How does a small protein grip a target whose exposed helices are largely greasy? It has to cover leucines, methionines and aromatic rings with side chains of matching shape, while accommodating the polar groups scattered among them. Here the target is a MarR family protein from Coprococcus, and the binder is a helical minibinder of 94 residues.

Target sequence: MNITDLLVLMQRIGKMHEQMLKELCRQYDLSLIEAKIIAFLHNNPTKDTAGDIVELRMLSKGNVSQAVDLLCQKGLLSKTADQTDRRKTHLSLLPSCENVTGAIDTFQSAFYHNLFDGFSLEEFQMFASLNERLASNVATIYHKGDY

Starting binder: GFSEEELKKMEGMNPPEQKIYIYEILLRFILKTMKRKFRKGTLSPEEAKPGMIVFFMMLLQYELMAGLYYGWMSFDILDELFDDPEFIEYLKSN

A model of the two together, with the target as the first chain:
């Protein structure tokens, strides 16, 4: 497999994930960025500020604040000021999000099964073992120098 | 070594959370290193190919672990790769 074929495969996986997320967006009348914010907060319970969303670079820079305001207007999200740092605003998903977060969980399960269809338990175990060796080698390089 | 910020963040994590976070650190390290070498003009195709293979294999394992443990496969790090069209064009050309 040459590097172009690898990039095409990676791009197809990313597009499959994006297309399935767009299906969810159409069902719940959400923009893609709104759905990604809901998904981020649903799956990262300790990262609940707009700064966390921007810092993690989950989305392209610029529209997170606008999408948060729209989600608040829709009654899907609430803002709460941090008790010690007034510059921080905490975001909470409201109970009206339960159907959306349930659909997000279903989307994740379906995507997992689509991507790994035909994998045996033994193949998953081997894949994990090979990756532990790769991670160890990369970590050795990382610890030798940050370059 | 891990940065002070990385070490501080890991203090609040249990072992499976730490493992997933370490994969995230290492994936971003691979990507940053290749992009830095590309911009310096020192990334050869012979280095880029194995680097991208390792990146892809570890990305899939990272997403699998995150999906099983947190219930979510984000593919955000994959998006970071493709957010650099000059780098992607270099990779496709070689």
């Amino acid at each position: 497999m040459n590097i172009t074929d690898l990039l095409v495969l990676m791009q197809r996986i990313g597009k499959m994930h994006e297309q399935m997320l767009k299906e969810l967006c159409r069902q719940y009348d959400l923009s893609l960025i709104e759905a990604k914010i809901i998904a981020f907060l649903h799956n990262n319970p300790t990262k609940d500020t707009a700064g966390d969303i921007v810092e993690l670079r989950m989305l392209s820079k610029g529209n997170v604040s606008q999408a948060v305001d729209l989600l608040c207007q829709k009654g899907l999200l609430s803002k709460t000021a941090d008790q010690t740092d007034r510059r921080k605003t905490h975001l909470s998903l409201l109970p009206s999000c339960e159907n959306v977060t349930g659909a997000i969980d279903t989307f994740q399960s379906a995507f997992y099964h689509n991507l790994f269809d035909g994998f045996s338990l033994e193949e998953f175990q081997m894949f994990a073992s090979l990756n532990e060796r790769l991670a160890s080698n990369v970590a050795t390089i990382y610890h030798k120098g940050d370059y | 070594g891990f940065s002070e910020e990385e070490l501080k963040k890991m203090e609040g994590m249990n072992p499976p959370e730490q493992k997933i976070y370490i994969y995230e650190i290492l994936l971003r390290f691979i990507l940053k290193t290749m992009k830095r070498k590309f911009r310096k003009g020192t990334l050869s195709p012979e280095e880029a190919k194995p680097g991208m293979i390792v990146f892809f294999m570890m990305l899939l394992q990272y997403e699998l672990m995150a999906g099983l443990y947190y219930g979510w496969m984000s593919f955000d790090i994959l998006d970071e790769l493709f957010d650099d069209p000059e780098f992607i064009e270099y990779l496709k050309s070689n």

Every structure here is computed, and every verdict on binding comes from those models, not from measurement. Each mutant is compared with the parent sequence, the best design so far. Mutated residues belong to the binder, and the partners they touch belong to the target.

## Mutant 1: W72M

Q: W72, in a binder loop, rests against target A39 and F107. Is W72M likely to be harmful to binding?

A: No, it is likely beneficial, and this becomes the parent sequence. M72 keeps those partners, adds L21, A35, K36 and I104, and makes a backbone hydrogen bond to R57. A flexible chain probably fits this mostly nonpolar pocket better than a rigid, bulky ring.

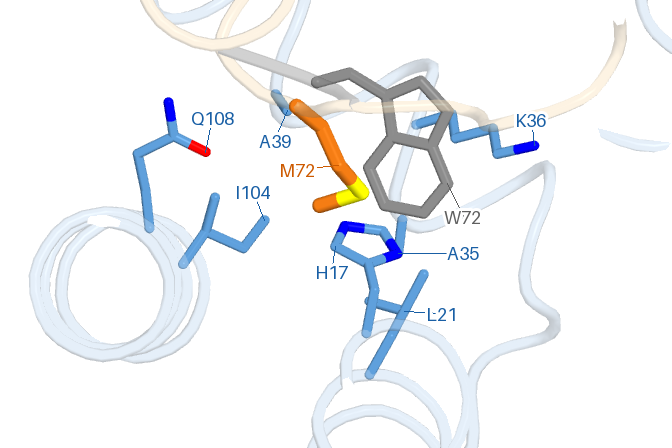
W72M among target L21, A35, K36, A39 and I104, with the old binder laid onto the new pose, the old side chain gray, the new one orange and target residues blue. In every panel, a dashed line is a polar contact in that particular model; only those that persist from model to model count as bonds in the text.

## Mutant 2: Y23R

Q: Y23, on helix 2, hydrogen-bonds to target E132 and the N131 backbone, and lies against A135. Would you expect Y23R to destabilise the complex?

A: No, stability likely stays the same, so the parent stands. R23 keeps A135 and trades the hydrogen bonds for a salt bridge with E132, apparently an even exchange.

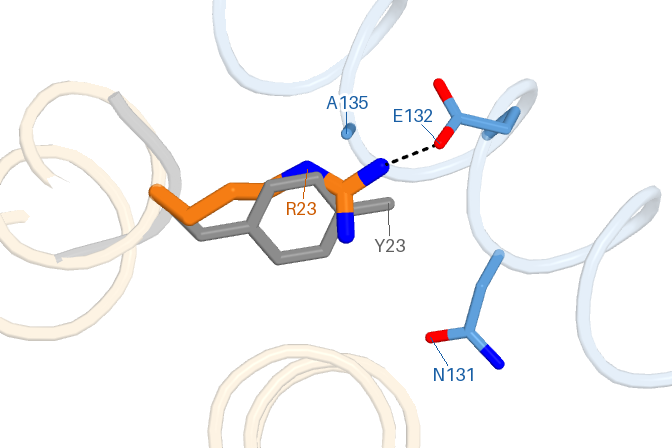
Y23R beside target N131, E132 and A135.

## Mutant 3: E17Q/M58N/L64E

Q: E17, on helix 2, forms a salt bridge with target K47 and touches L56. On helix 3, M58 covers L134 and A135 and bonds through its backbone to N131, while L64 meets Y112 and F124. Would the binder bind better or worse after E17Q/M58N/L64E?

A: Far worse, by prediction, and the mutant is dropped. Q17 gives up the salt bridge for a hydrogen bond to N44, N58 hardly reaches its partners, and E64 hydrogen-bonds to Y112 but leaves F124. Polar groups probably suit these greasy patches poorly, though the mutations cannot be judged separately.

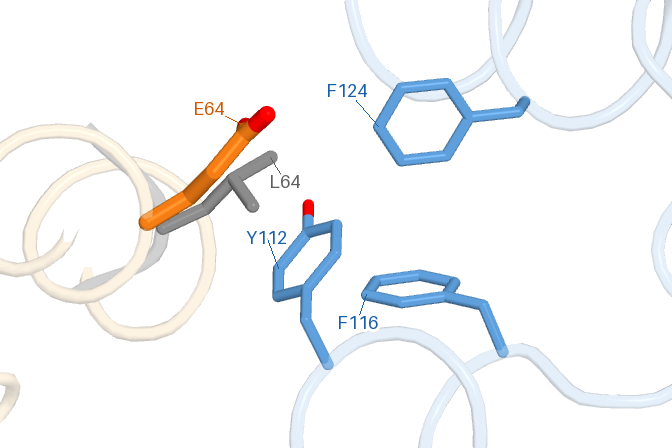
L64E beside target Y112, F116 and F124.

## Mutant 4: K49E

Q: K49, on helix 3, leans on target I3. Is the predicted effect of K49E on affinity enhancing, neutral or detrimental?

A: Neutral, and the parent stays. E49 also leans on I3, suggesting that this contact uses the side chain's carbons, whatever its charge.

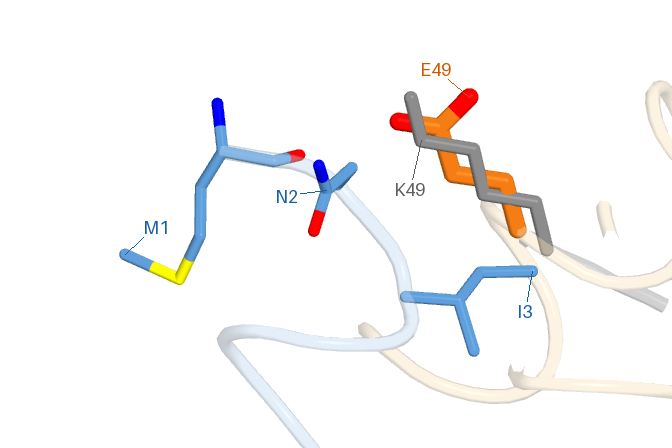
K49E near target M1, N2 and I3.

## Mutant 5: F2M/I53E/L78M

Q: F2, in the opening loop, sits on target Y142 and H143. I53, on helix 3, grazes L6, and L78, on helix 4, touches M10. Does F2M/I53E/L78M strengthen the binder's hold?

A: No, predicted binding stays roughly where it was, as does the parent. M78 still touches M10, and E53 remains marginal. M2 only brushes Y142, but the backbone of binder G1 gains a hydrogen bond there, perhaps compensating.

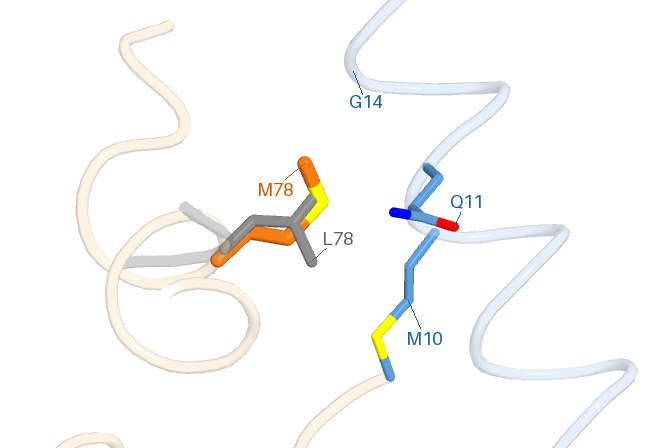
L78M near target M10, Q11 and G14.

## Mutant 6: R36E

Q: R36, on helix 2, lies against target Y147. Is R36E likely to harm binding?

A: No, it is likely neutral, and is not kept. E36 has no lasting partner, so the contact with the target's final residue seems dispensable.

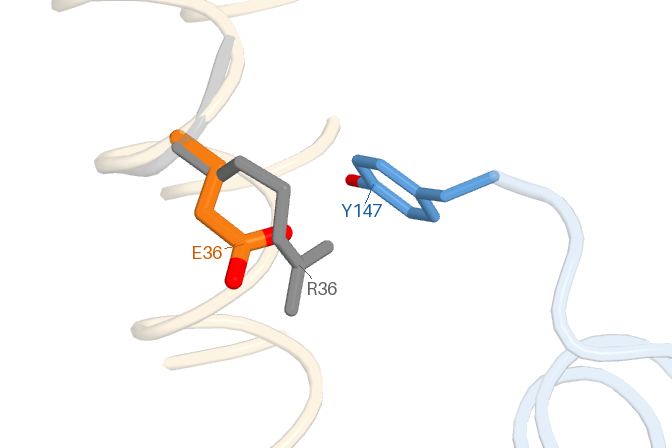
R36E near target Y147.

## Mutant 7: L68I

Q: The backbone of L68, on helix 3, hydrogen-bonds to target N43. Would you expect L68I to destabilise the complex?

A: No, stability is likely unchanged, and L68 stays. I68 preserves that bond and adds packing and a backbone hydrogen bond with Y112. The contacts do not explain why this brings no gain.

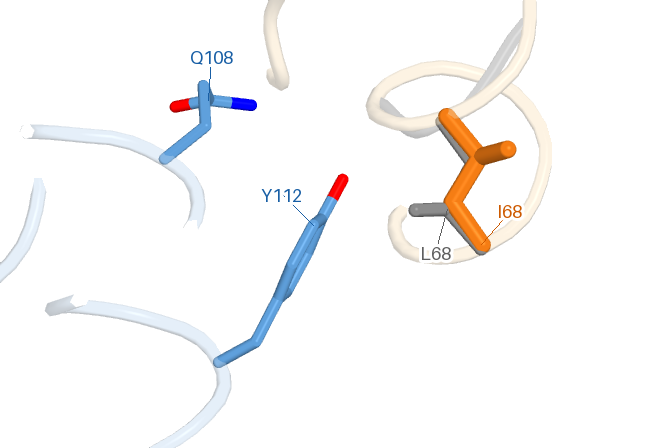
L68I beside target Q108 and Y112.

## Mutant 8: E6K

Q: E6, on helix 1, hydrogen-bonds to target Y142. Would binding be better or worse after E6K?

A: Neither, it should be similar, so the parent continues. K6 scarcely reaches Y142. The lost bond may be worth little because water competes for such groups.

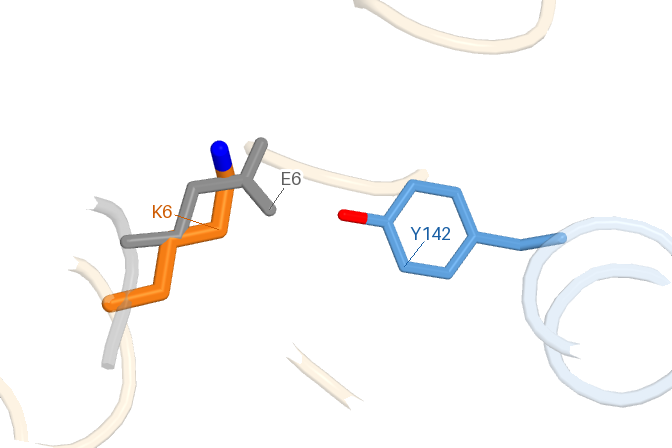
E6K near target Y142.

## Mutant 9: I88L

Q: I88, on helix 5, contacts target L7. Would you class the predicted effect of I88L as enhancing, neutral or detrimental?

A: Neutral, and I88 remains. Leucine covers L7 too, so this spot seems to accept either branching pattern.

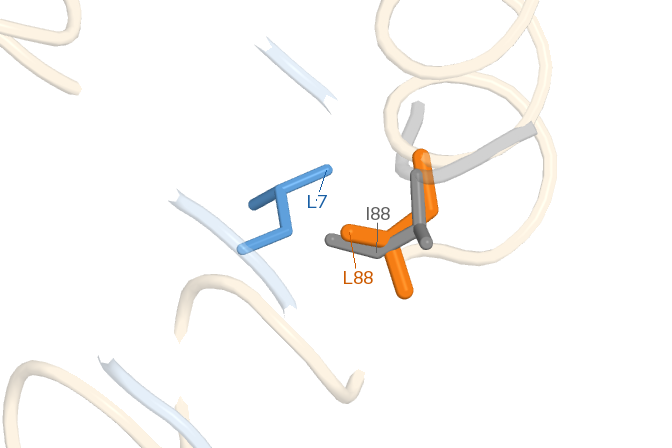
I88L against target L7.

## Mutant 10: K92R

Q: K92, on helix 5, makes a backbone hydrogen bond to target T4. Does K92R tighten the binder's grip?

A: No, modelled binding holds about level, and the parent is retained. R92 keeps both the positive charge and the backbone bond, which probably leaves the target little to distinguish.

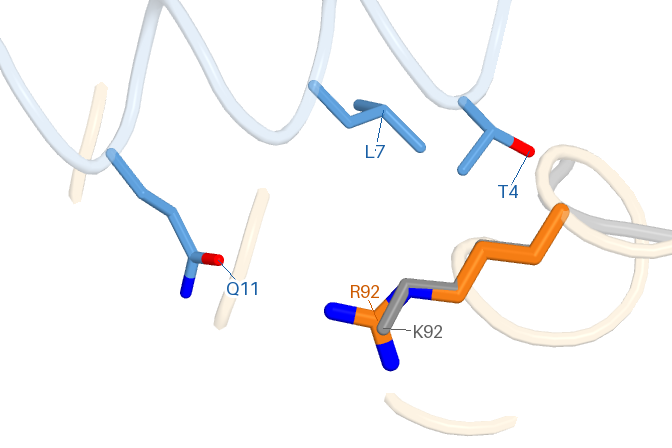
K92R near target T4, L7 and Q11.

## Mutant 11: F2I/L60K/Y70L

Q: F2 sits on target Y142 and H143. On helix 3, L60 grazes I13 and F127, and Y70 nestles against F40, L56 and R57. Is F2I/L60K/Y70L likely to be harmful?

A: Yes, likely very harmful, and it is discarded. I2 nearly loses its partners, K60 brings a charge against F127, and L70 has no stable contact. Binder E17 also loses target L56, and binder L68 its bond to N43. Removing the tyrosine ring and placing lysine in a greasy region are both plausible causes, but neither is tested alone.

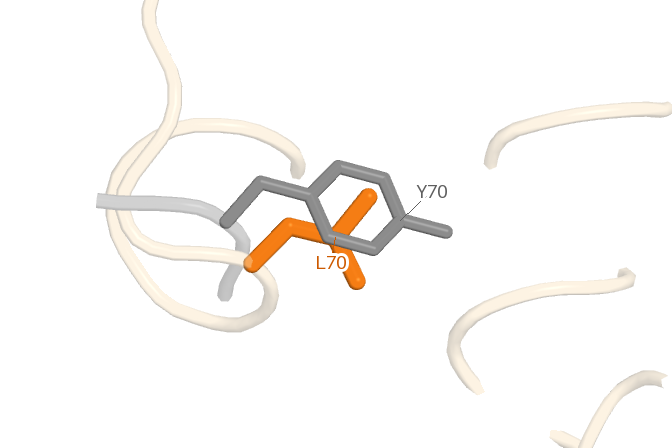
Y70L, with the old binder laid onto the new pose and no target residue close enough to draw.

## Mutant 12: I30V

Q: I30, on helix 2, touches target V138. Would you expect I30V to destabilise the complex?

A: No, it is likely about as stable, and I30 stays. Valine still reaches V138, so the extra carbon appears unnecessary.

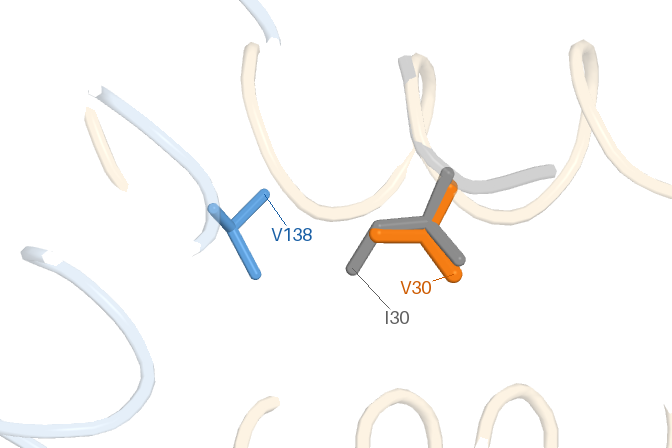
I30V against target V138.

## Mutant 13: F2Y/L26I/L91A

Q: F2 contacts target Y142 and H143. L26, on helix 2, spans A135, V138, A139 and Y142, and L91, on helix 5, covers L7. Would binding be better or worse after F2Y/L26I/L91A?

A: Worse, according to the models, so the parent stands. Y2 keeps its partners, but I26 loses Y142 and A91 only skims I3 and L7. Thinner hydrophobic packing at 26, 91 or both is the likelier cause.

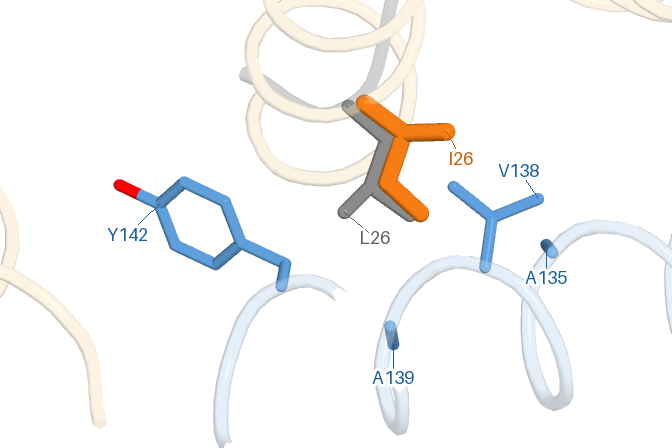
L26I beside target A135, V138, A139 and Y142.

## Mutant 14: M72I

Q: M72 occupies the pocket of target L21, A35, K36, A39, I104 and F107, with a backbone bond to R57. Is M72I predicted to be enhancing, neutral or detrimental?

A: Neutral, and methionine stays. I72 loses F107 and R57 but keeps the rest, while binder Y70 and G71 gain backbone bonds to target F40 and Q108. The pocket seems content with either medium-sized nonpolar chain.

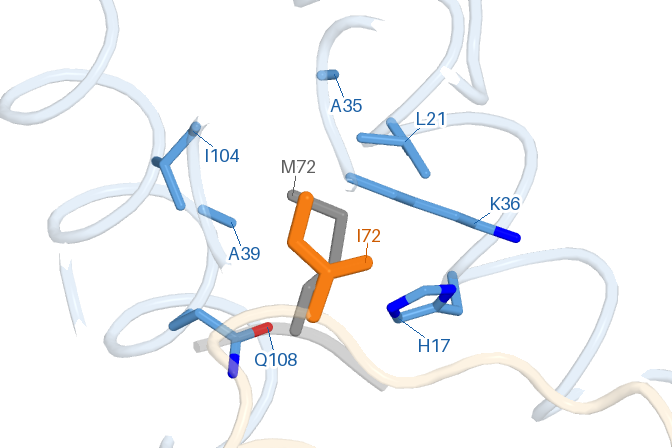
M72I among target L21, A35, K36, A39 and I104.

## Mutant 15: F2Y/K49L/G67L

Q: F2 rests on target Y142 and H143. On helix 3, K49 touches I3 and G67 hardly meets Q108. Does F2Y/K49L/G67L strengthen the binder's hold?

A: Yes, predicted binding is stronger, and this becomes the parent. Y2 and L49 keep their partners, binder M52 shifts from target M10 to I3, and L67 packs against Q108, F111 and Y112. Filling the space beside glycine is an appealing explanation, but no mutant isolates it.

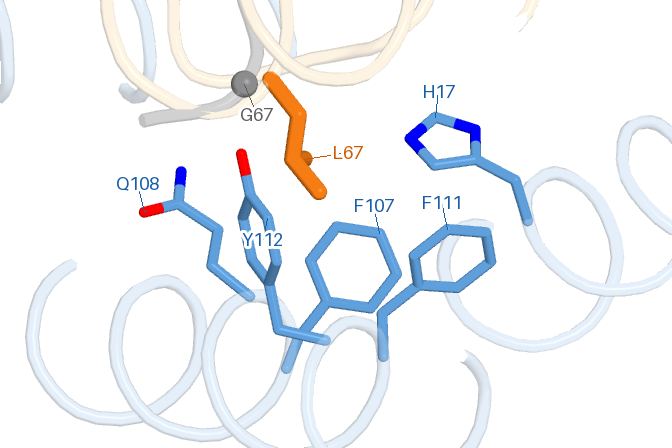
G67L beside target Q108, F111 and Y112.

## What the target wants

The best design carries F2Y/K49L/G67L/W72M. Its interface is modelled with confidence, and its predicted binding is far better than that of the starting binder.

Final binder: GYSEEELKKMEGMNPPEQKIYIYEILLRFILKTMKRKFRKGTLSPEEALPGMIVFFMMLLQYELMALLYYGMMSFDILDELFDDPEFIEYLKSN

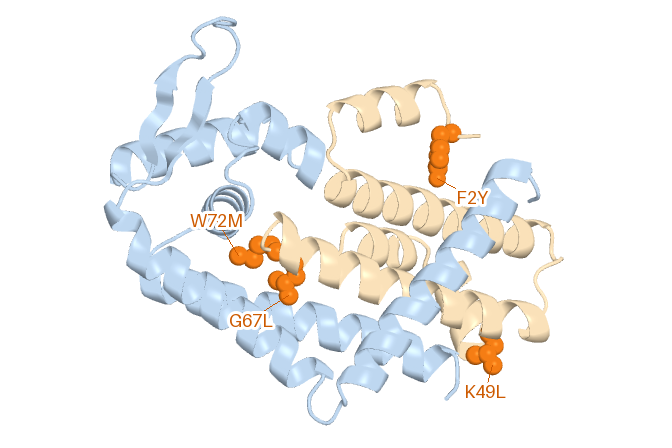
The final complex, with the target pale blue, the binder pale orange and side chains that differ from the start as orange spheres.

The predictions favor broad nonpolar coverage. The clearest preference is at binder position 72, where methionine or isoleucine suits the pocket around target L21, A35 and A39. Mutants with several changes point, less firmly, to leucine at 67 against F111 and Y112, and to keeping binder L26, M58, L60, L64, Y70 and L91, along with the salt bridge from binder E17 to target K47. Binder F29, near target V138 and Y142, and F56, near target L6 and M10, also pack extensively but are never varied.

Binder positions 6, 23, 36 and 49 tolerate changes of charge, and conservative swaps at 30, 68, 88 and 92 matter little. The models argue against tryptophan at 72 and against combinations that put polar groups on greasy patches or shrink the side chains covering them.